# Mutating a minibinder against a CheX-like domain

The target is a chemotaxis phosphatase CheX-like domain-containing protein from Pirellulaceae.

Target sequence: MTTASSSIPAEEVGSFFHNLLGLQIKAVDCDGEVAAAAVAVYNDGEGNPAGYIVTDVACAAILGAGLTQIPPGIVKDSIKDGKIAENLCENVGEVFNIAVNLLPSHQSRHFVLQGAEYDGSSELPSADKITLDQSFELDVQRYGKGKMRLIQC

Starting binder: DMSIKEVIDFVRAAKEGGMKKRAFKILMVRILKRMVEEEGSEELEEVYEEVLEILEEYEDQKEAAEKVLEVLEGYEEFLKSQ

This is the structural model for those sequences.
């Protein structure tokens, strides 16, 4: 079966997080690498890893802090430490629970969050299995800029 | 600018992913309150009030999400019948 690639407009990514966080968010396509500081893995209906959301430290910290409106100092600290603050990881996980809705389904695929890692240990799928690979820079009111990568196999 | 379908998709994801009730309540209130403020229909205000009651009544997150989903799906069907 040929998979028809259906890229996600950056505006839809921005709108999704605007609706989730209640903050003004500008999302733009970006070509740069996204450091894999947080990696969420999503399984398809057969239980196989088939979707990934990858963020740098800044993006994960921004989304985690933004979820419950924690003051931005924790984001600055996370960036300085090169590591997502430990007390943000639960919030980031909750964002990833909902962010499954960013992974487009062209075959009525049903994605379910398997889990997330915050220690750089996650393996990303080999390039020959990837059918969608988009990166974005998010500029989030109050919190700053971070990068996110969406991968679908 | 969330549509009712997008809110339903959010609740389904929160239920399936086991979102903790505190986060679920925060987001449901944020989303629905904004929709009511933007649209202001009596029917949507009743939906919002009913969802608030469910969130207070049910301690279990999945049960609360199931009841919220029933309310939202009913509202979606109401809108389609207009």
């Amino acid at each position: 079966m040929t998979t028809a690639s259906s890229s996600i407009p950056a505006e839809e990514v921005g709108s999704f997080f605007h609706n989730l966080l209640g903050l003004q968010i500008k999302a733009v396509d970006c070509d740069g690498e996204v450091a894999a500081a947080a990696v969420a893995v999503y399984n398809d209906g057969e239980g196989n890893p088939a979707g990934y959301i990858v963020t740098d430290v800044a993006c994960a910290a921004i989304l985690g802090a933004g979820l419950t409106q924690i003051p931005p100092g924790i984001v600055k600290d996370s960036i300085k430490d090169g590591k997502i603050a430990e007390n943000l990881c639960e919030n980031v996980g909750e964002v990833f629970n909902i962010a499954v809705n960013l992974l487009p389904s062209h075959q009525s695929r049903h994605f379910v969050l398997q889990g997330a890692e915050y220690d750089g240990s996650s393996e990303l799928p080999s390039a020959d299995k990837i059918t969608l690979d988009q990166s974005f820079e998010l500029d989030v009111q109050r919190y700053g800029k971070g990068k996110m990568r969406l991968i679908q196999c | 600018d969330m549509s009712i379908k997008e809110v339903i998709d959010f609740v389904r994801a929160a239920k399936e992913g086991g979102m903790k009730k505190r986060a679920f309540k925060i987001l449901m209130v944020r989303i629905l309150k904004r929709m009511v403020e933007e649209e202001g229909s009596e029917e949507l205000e009743e939906v919002y009030e009913e969802v608030l009651e469910i969130l207070e009544e049910y301690e279990d997150q999945k049960e609360a999400a199931e009841k919220v989903l029933e309310v939202l799906e009913g509202y979606e069907e109401f809108l389609k019948s207009q």

All structures and changes in binding here are computed predictions, not measurements.

## The binder's first two helices and their connecting loop

The first candidate changes M to R at position 19, R to L at 30 and I to N at 31. In the parent, loop residue M19 rests on target E94 and I98. On helix 2, R30 hydrogen-bonds to the backbone of target L20 and L67 and leans on L21, while I31 grazes target N19. Predicted affinity is sharply down, with no reliable placement on the target. Leucine cannot make those hydrogen bonds, though any of the three mutations could be responsible.

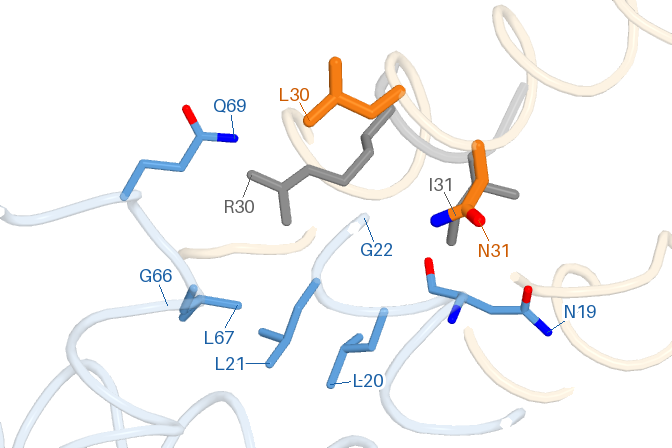
R to L at 30 and I to N at 31, overlaid on the parent's pose near target N19, L20 and L67, with old side chains gray, new ones orange and target residues blue. Dashes in these pictures mark polar contacts in a single prediction; the text follows the consensus of the predictions, so the two can differ.

Next comes F to R at position 10, where the helix 1 ring lies against target I98. Set against the parent, this is a much weaker predicted binder, without a dependable pose. A charge probably sits badly on that nonpolar surface.

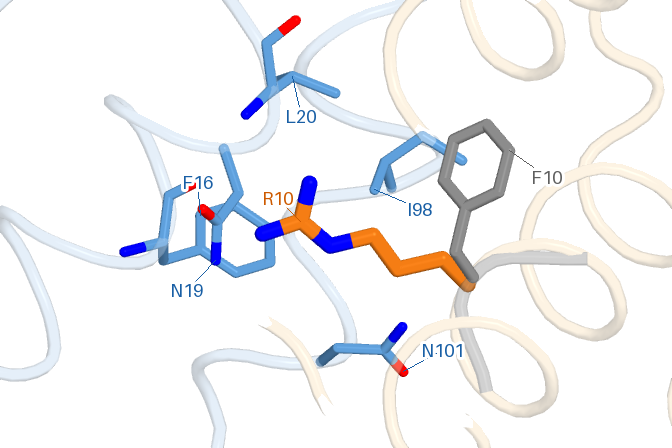
F to R at 10, overlaid on the parent's pose near target L20 and I98.

Another candidate combines F to M at position 10, I to H at 26 and R to Y at 30. It alters F10's contact with target I98, R30's backbone bonds, and helix 2 residue I26, which skims target L67 and T68. Binding should weaken greatly. No convincing complex emerges, and the mutations' effects cannot be separated.

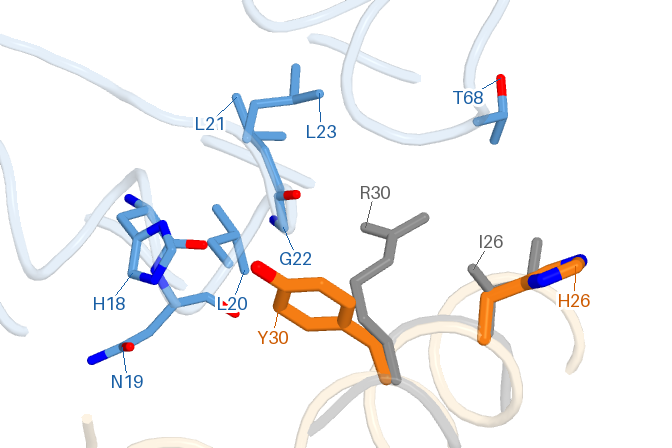
R to Y at 30 and I to H at 26, overlaid on the parent's pose near target L20, L21 and T68.

Now take A to S at position 13, K to R at 20 and R to L at 30. A13, on helix 1, touches target I98. Loop residue K20 lies along target E90 and E94, with a backbone hydrogen bond to E94, and R30 holds the target's backbone. The combination is predicted to hinder binding severely and has no settled pose. Position 20 keeps its charge, so I would suspect the loss of R30, without proof.

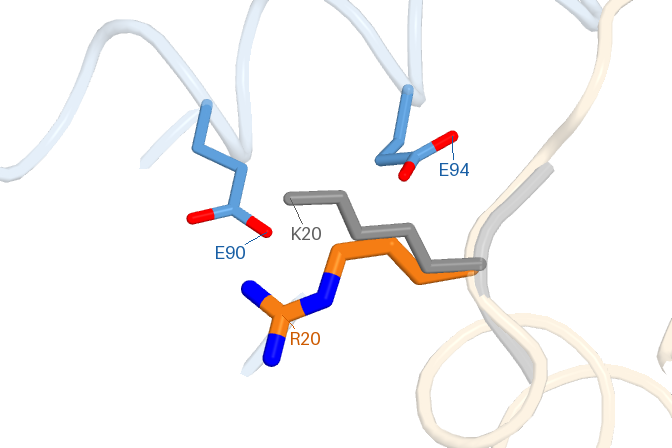
K to R at 20, overlaid on the parent's pose beside target E90 and E94.

The following candidate has F to L at position 10, A to L at 14 and K to F at 20. F10 covers target I98, A14 on helix 1 just reaches it, and K20 meets the target's glutamates. It is modelled to bind far less strongly than the parent, and its placement is uncertain. Crowding at 14 and lost charge at 20 are both plausible causes.

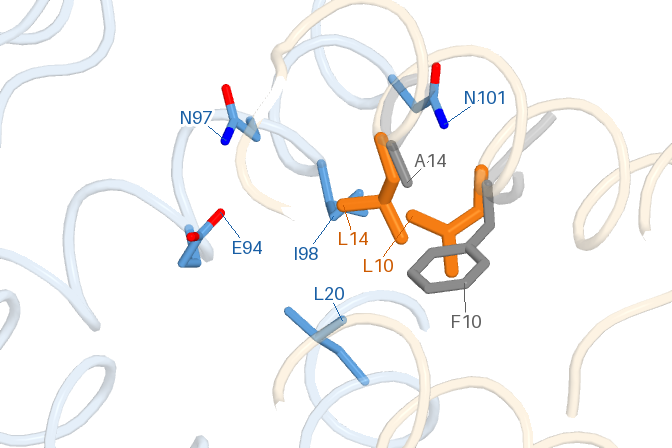
F to L at 10 and A to L at 14, overlaid on the parent's pose near target N97 and I98.

## Around target E90, E94 and I98

R to F at position 22 replaces a helix 2 residue that only brushes target T68. Predicted affinity is essentially flat. The ring settles against target T68, E90 and E94, but binder D9 loses its backbone bond to target N101, and binder E16 stops leaning on target H110. Gains and losses may cancel, so the parent stays.

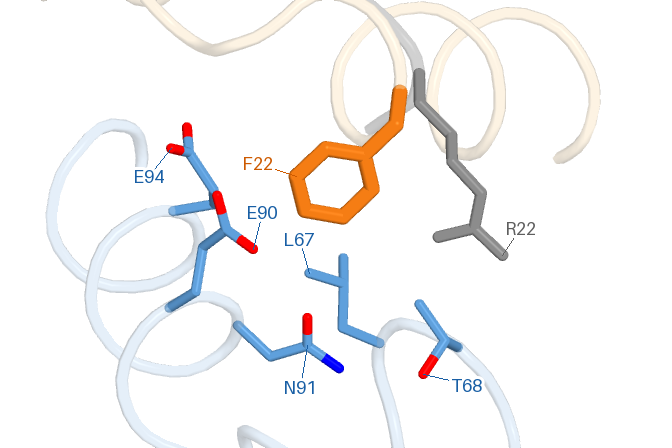
R to F at 22, with target T68, E90 and E94.

M to S at position 19 comes with I to F at 26. M19 spans target E94 and I98, while I26 lies at the edge of target L67 and T68. This candidate is a far weaker predicted binder, with no trustworthy pose. Serine may leave I98 uncovered, or the new ring may crowd the interface.

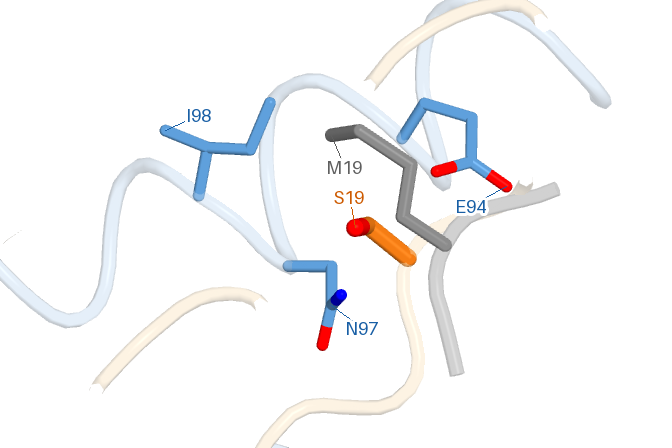
M to S at 19, with target E94, N97 and I98.

K to M at position 20 changes only the lysine beside target E90 and E94. The hold on the target should weaken drastically, and no clear binding mode remains. Methionine is similarly long and flexible, which suggests that the positive charge matters beside these acids.

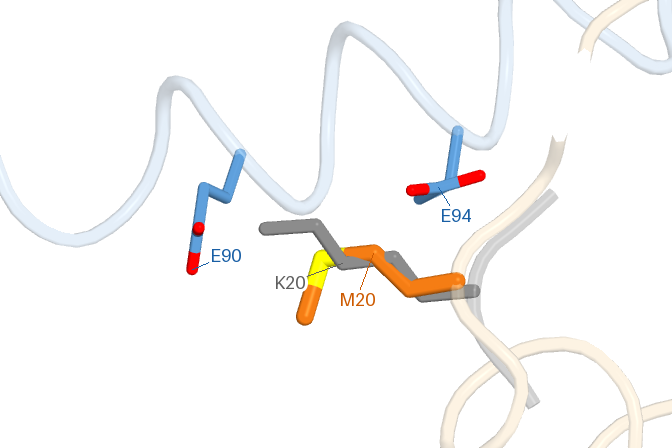
K to M at 20, with target E90 and E94.

A to E at position 14 replaces the methyl group that grazes target I98. In the model this badly hinders binding and leaves the pose unresolved. There is probably little room here, particularly for a charge next to a hydrophobic residue.

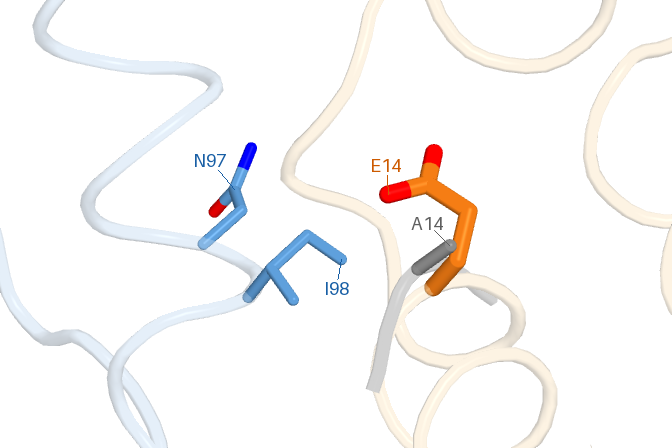
A to E at 14, overlaid on the parent's pose near target N97 and I98.

## Helix 2 and the N-terminus

This candidate carries D to S at position 1, L to V at 27 and R to K at 34. Terminal D1 skims target N19. On helix 2, L27 sits against target L20 and L67, and R34 hydrogen-bonds to the backbone of target N19. It is expected to bind more strongly and becomes the parent. S1 still only skims N19, V27 touches target L20, and K34 bonds to target H18. The shorter side chains may seat the helix better, but no mutation can be credited individually.

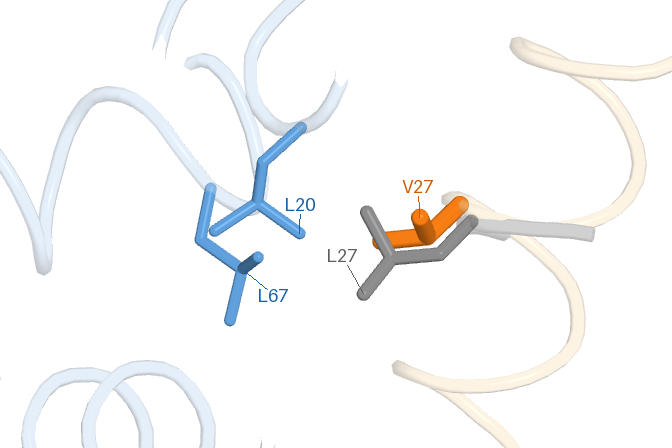
L to V at 27, with target L20 and L67.

Next are I to E at position 26 and V to L at 27, where the parent touches target T68 and L20 respectively. Predicted affinity falls steeply. E26 scarcely reaches T68, L27 shifts to target L67, and binder K20 no longer rests on target E94. The starting design accommodates leucine at 27, so the new acid is the likelier culprit.

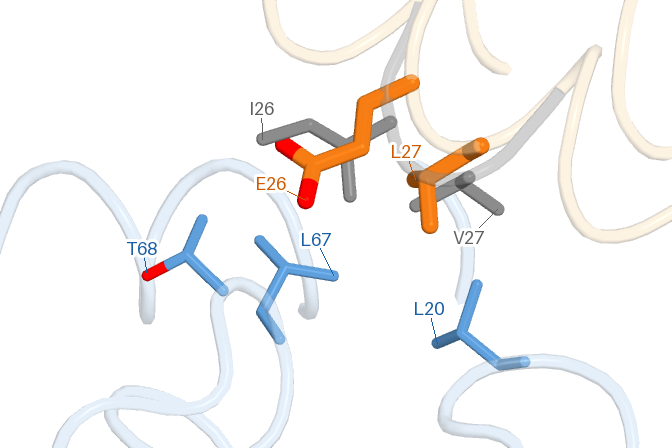
V to L at 27 and I to E at 26, with target L20, L67 and T68.

R to E at position 30 alters just the residue that bonds to the backbone of target L20 and L67. Compared with the parent, it is a much weaker predicted binder and cannot be placed reliably. Arginine presumably donates to backbone carbonyls, which glutamate cannot do.

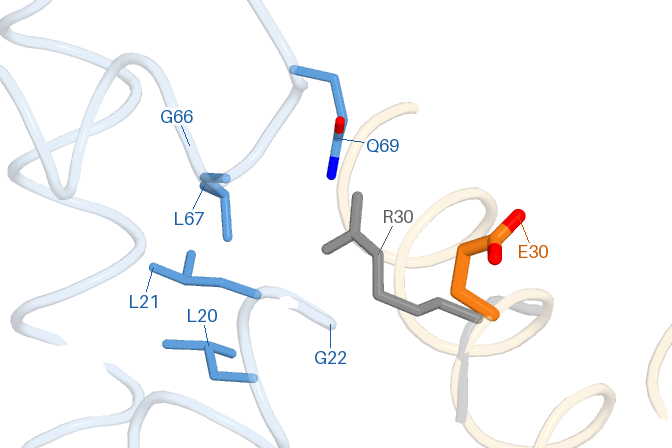
R to E at 30, overlaid on the parent's pose near target L20, L21 and L67.

M to F at position 2 changes an N-terminal residue that leans on target N19. Binding should strengthen, and this candidate becomes the parent. The ring contacts target F16, N19 and L20, probably covering that largely nonpolar patch more fully. Binder S1 and A13 gain backbone bonds to target N19 and N97, and binder F10 reaches target L20. Some contacts made by binder E16, M19 and K20 lapse.

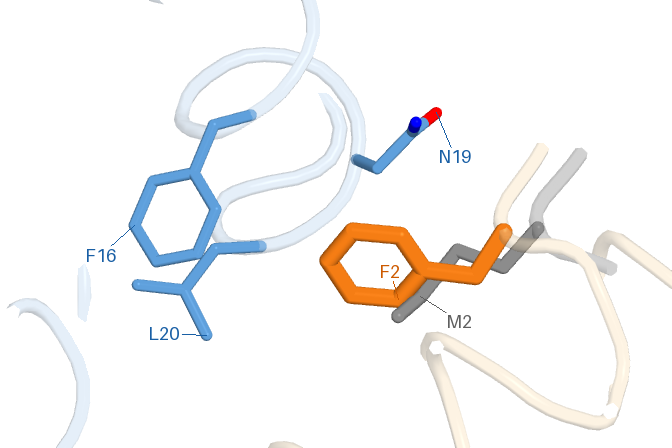
M to F at 2, with target F16, N19 and L20.

## Helix 1 and its neighbours

The next candidate pairs F to M at position 10 with M to V at 19. F10 now bridges target L20 and I98, and M19 lies on target L67 and E94. The pair is predicted to hurt binding greatly. M10 keeps only I98, and V19 makes no lasting contact. Binder V27 reaches target I98, but binder A13 leaves it, and the backbone bonds from binder S1 and D9 disappear. Valine may be too short to replace methionine, though both mutations could contribute.

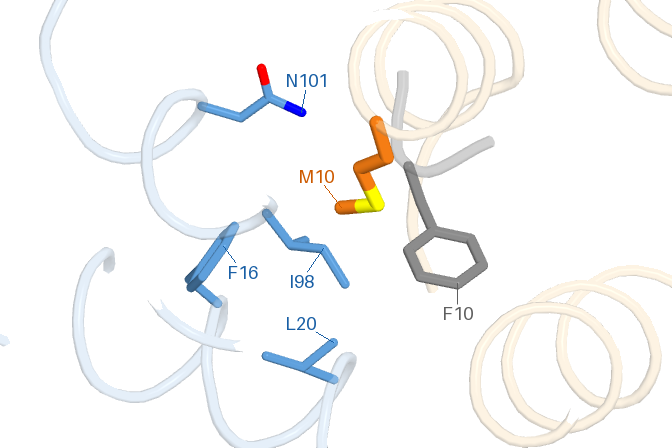
F to M at 10, with target F16, L20 and I98.

Then come F to Y at position 2, G to I at 17 and V to I at 27. F2 covers target F16, N19 and L20, G17 on helix 1 grazes target N97, and V27 currently touches target L67. Modelled binding is far weaker than the parent's, with no credible pose. Each mutation adds bulk, so crowding somewhere is a reasonable guess.

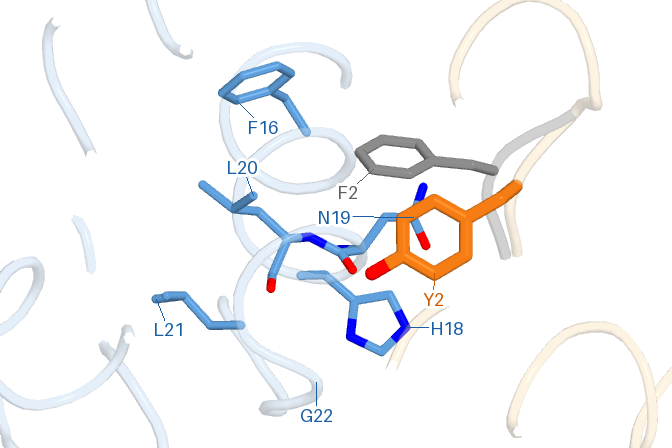
F to Y at 2, overlaid on the parent's pose near target F16, N19 and L20.

E to L at position 16 changes a helix 1 residue in light contact with target H110 and V112. Predicted affinity is about level, and the parent is kept. The leucine finds no steady partner, suggesting that this position is peripheral.

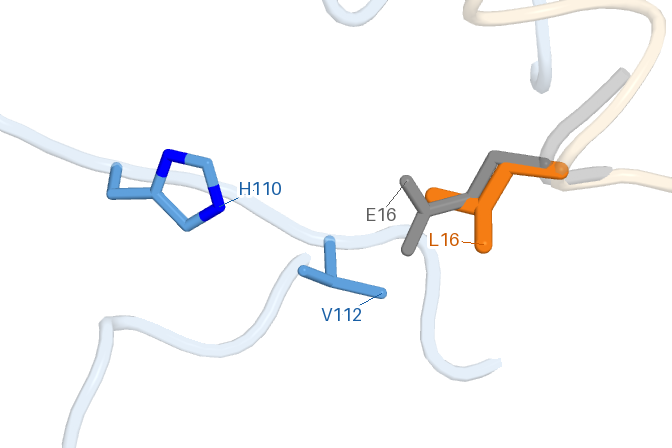
E to L at 16, with target H110 and V112.

D to N at position 9 is tried with F to I at 10. D9 has a backbone hydrogen bond to target N101, and F10 touches target L20 and I98. This candidate is a stronger predicted binder and takes over as parent. N9 only brushes target N101 and Q107, while I10 keeps I98. Binder M19 regains target I98, and binder K20 and A23 settle on target E94, although binder A13 loses its hold on target N97 and I98, and K20 leaves target E90. The loop may sit better, but the contacts don't clearly explain the gain or say which mutation supplies it.

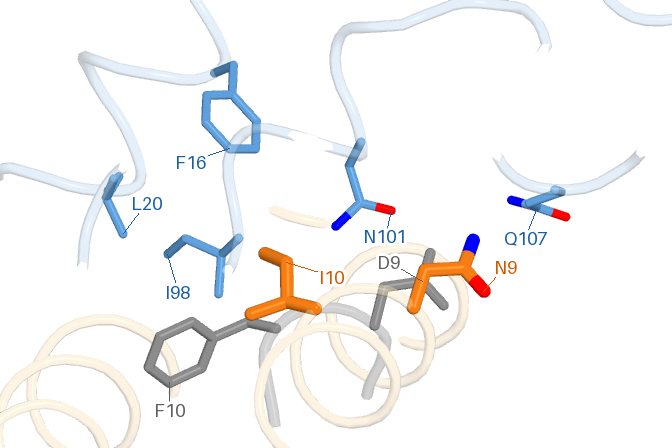
F to I at 10 and D to N at 9, with target L20, I98, N101 and Q107.

Next, A to S at position 13 joins K to E at 25 and A to I at 65. A13 lightly touches target N97, I98, V100 and N101. K25 on helix 2 and A65 on helix 4 have no stable target contact. Binding should stay roughly unchanged, so the parent stands. S13 hydrogen-bonds to target N101 and binder K20 regains target E90, while the other two positions remain out of contact. Binder F2 loses target L20 and binder K34 loses its bond to target N19, perhaps offsetting those gains.

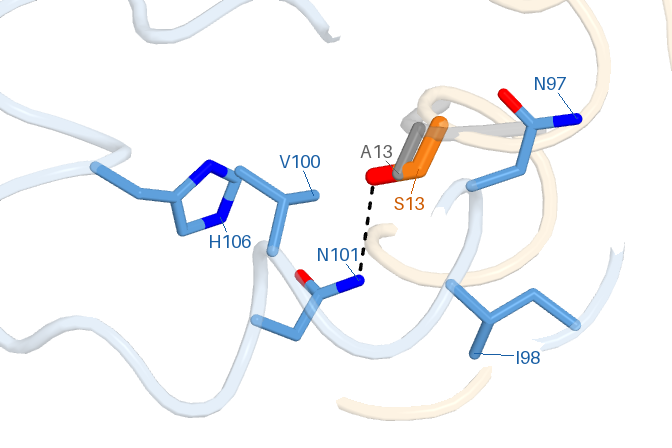
A to S at 13, with target N97, I98 and N101.

## The basic side chains of helix 2

Here R to E at position 30 is combined with K to H at 34. R30 bonds to the backbone of target L20 and L67, and K34 to target H18 and N19. The pair is predicted to hinder binding, and the parent is retained. E30 rests on target L21 and G22 without the backbone bonds, and H34 keeps N19 but not H18. Binder E16 picks up target H110, while binder F2 slips off target L20. The missing arginine bonds again offer a likely explanation.

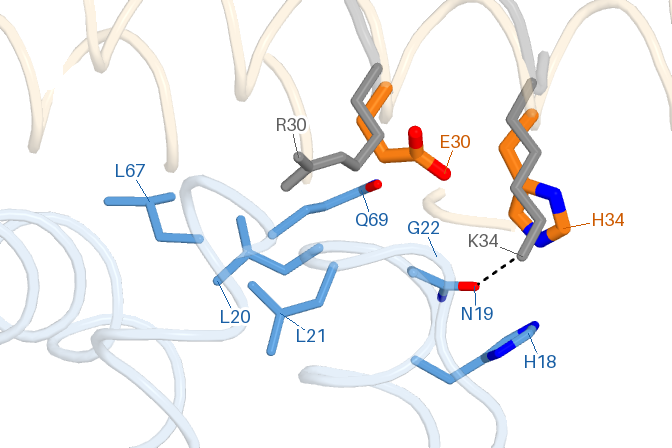
R to E at 30 and K to H at 34, with target H18, N19, L21 and G22.

## What this target wants

The best design carries S1, F2, N9, I10, V27 and K34. It has a confidently modelled interface and is predicted to bind far better than the start.

Final binder: SFSIKEVINIVRAAKEGGMKKRAFKIVMVRILKKMVEEEGSEELEEVYEEVLEILEEYEDQKEAAEKVLEVLEGYEEFLKSQ

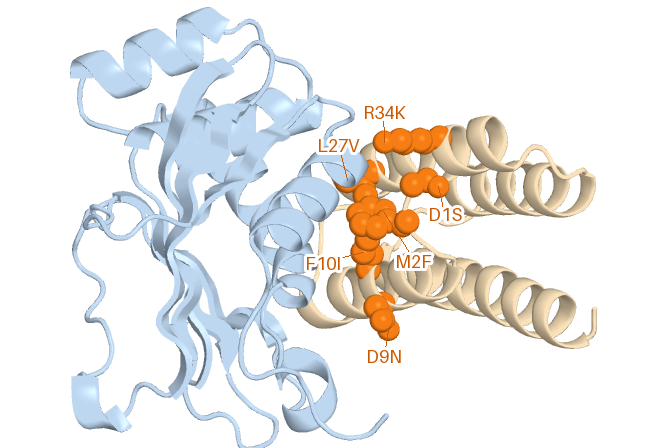
The final complex, with the target pale blue, the binder pale orange and side chains that differ from the start as orange spheres.

The predictions favor nonpolar cover for the target's hydrophobic patches: binder F2 over target F16 and L20, and binder I10, M19 and V27 around target I98, with V27 also reaching L20. Of these choices, only F2 is supported by a single mutation.

They also favor well-placed basic side chains: binder K20 beside target E94, binder R30 bonding to the backbone of target L20 and L67, and binder K34 bonding to target H18 and N19. Binder positions 16 and 22 appear more forgiving.

The clearest things to avoid in the binder are arginine at 10, glutamate at 14 or 30, and an uncharged replacement such as methionine at 20. Shortening M19 also looks risky, although that is only tested alongside other mutations.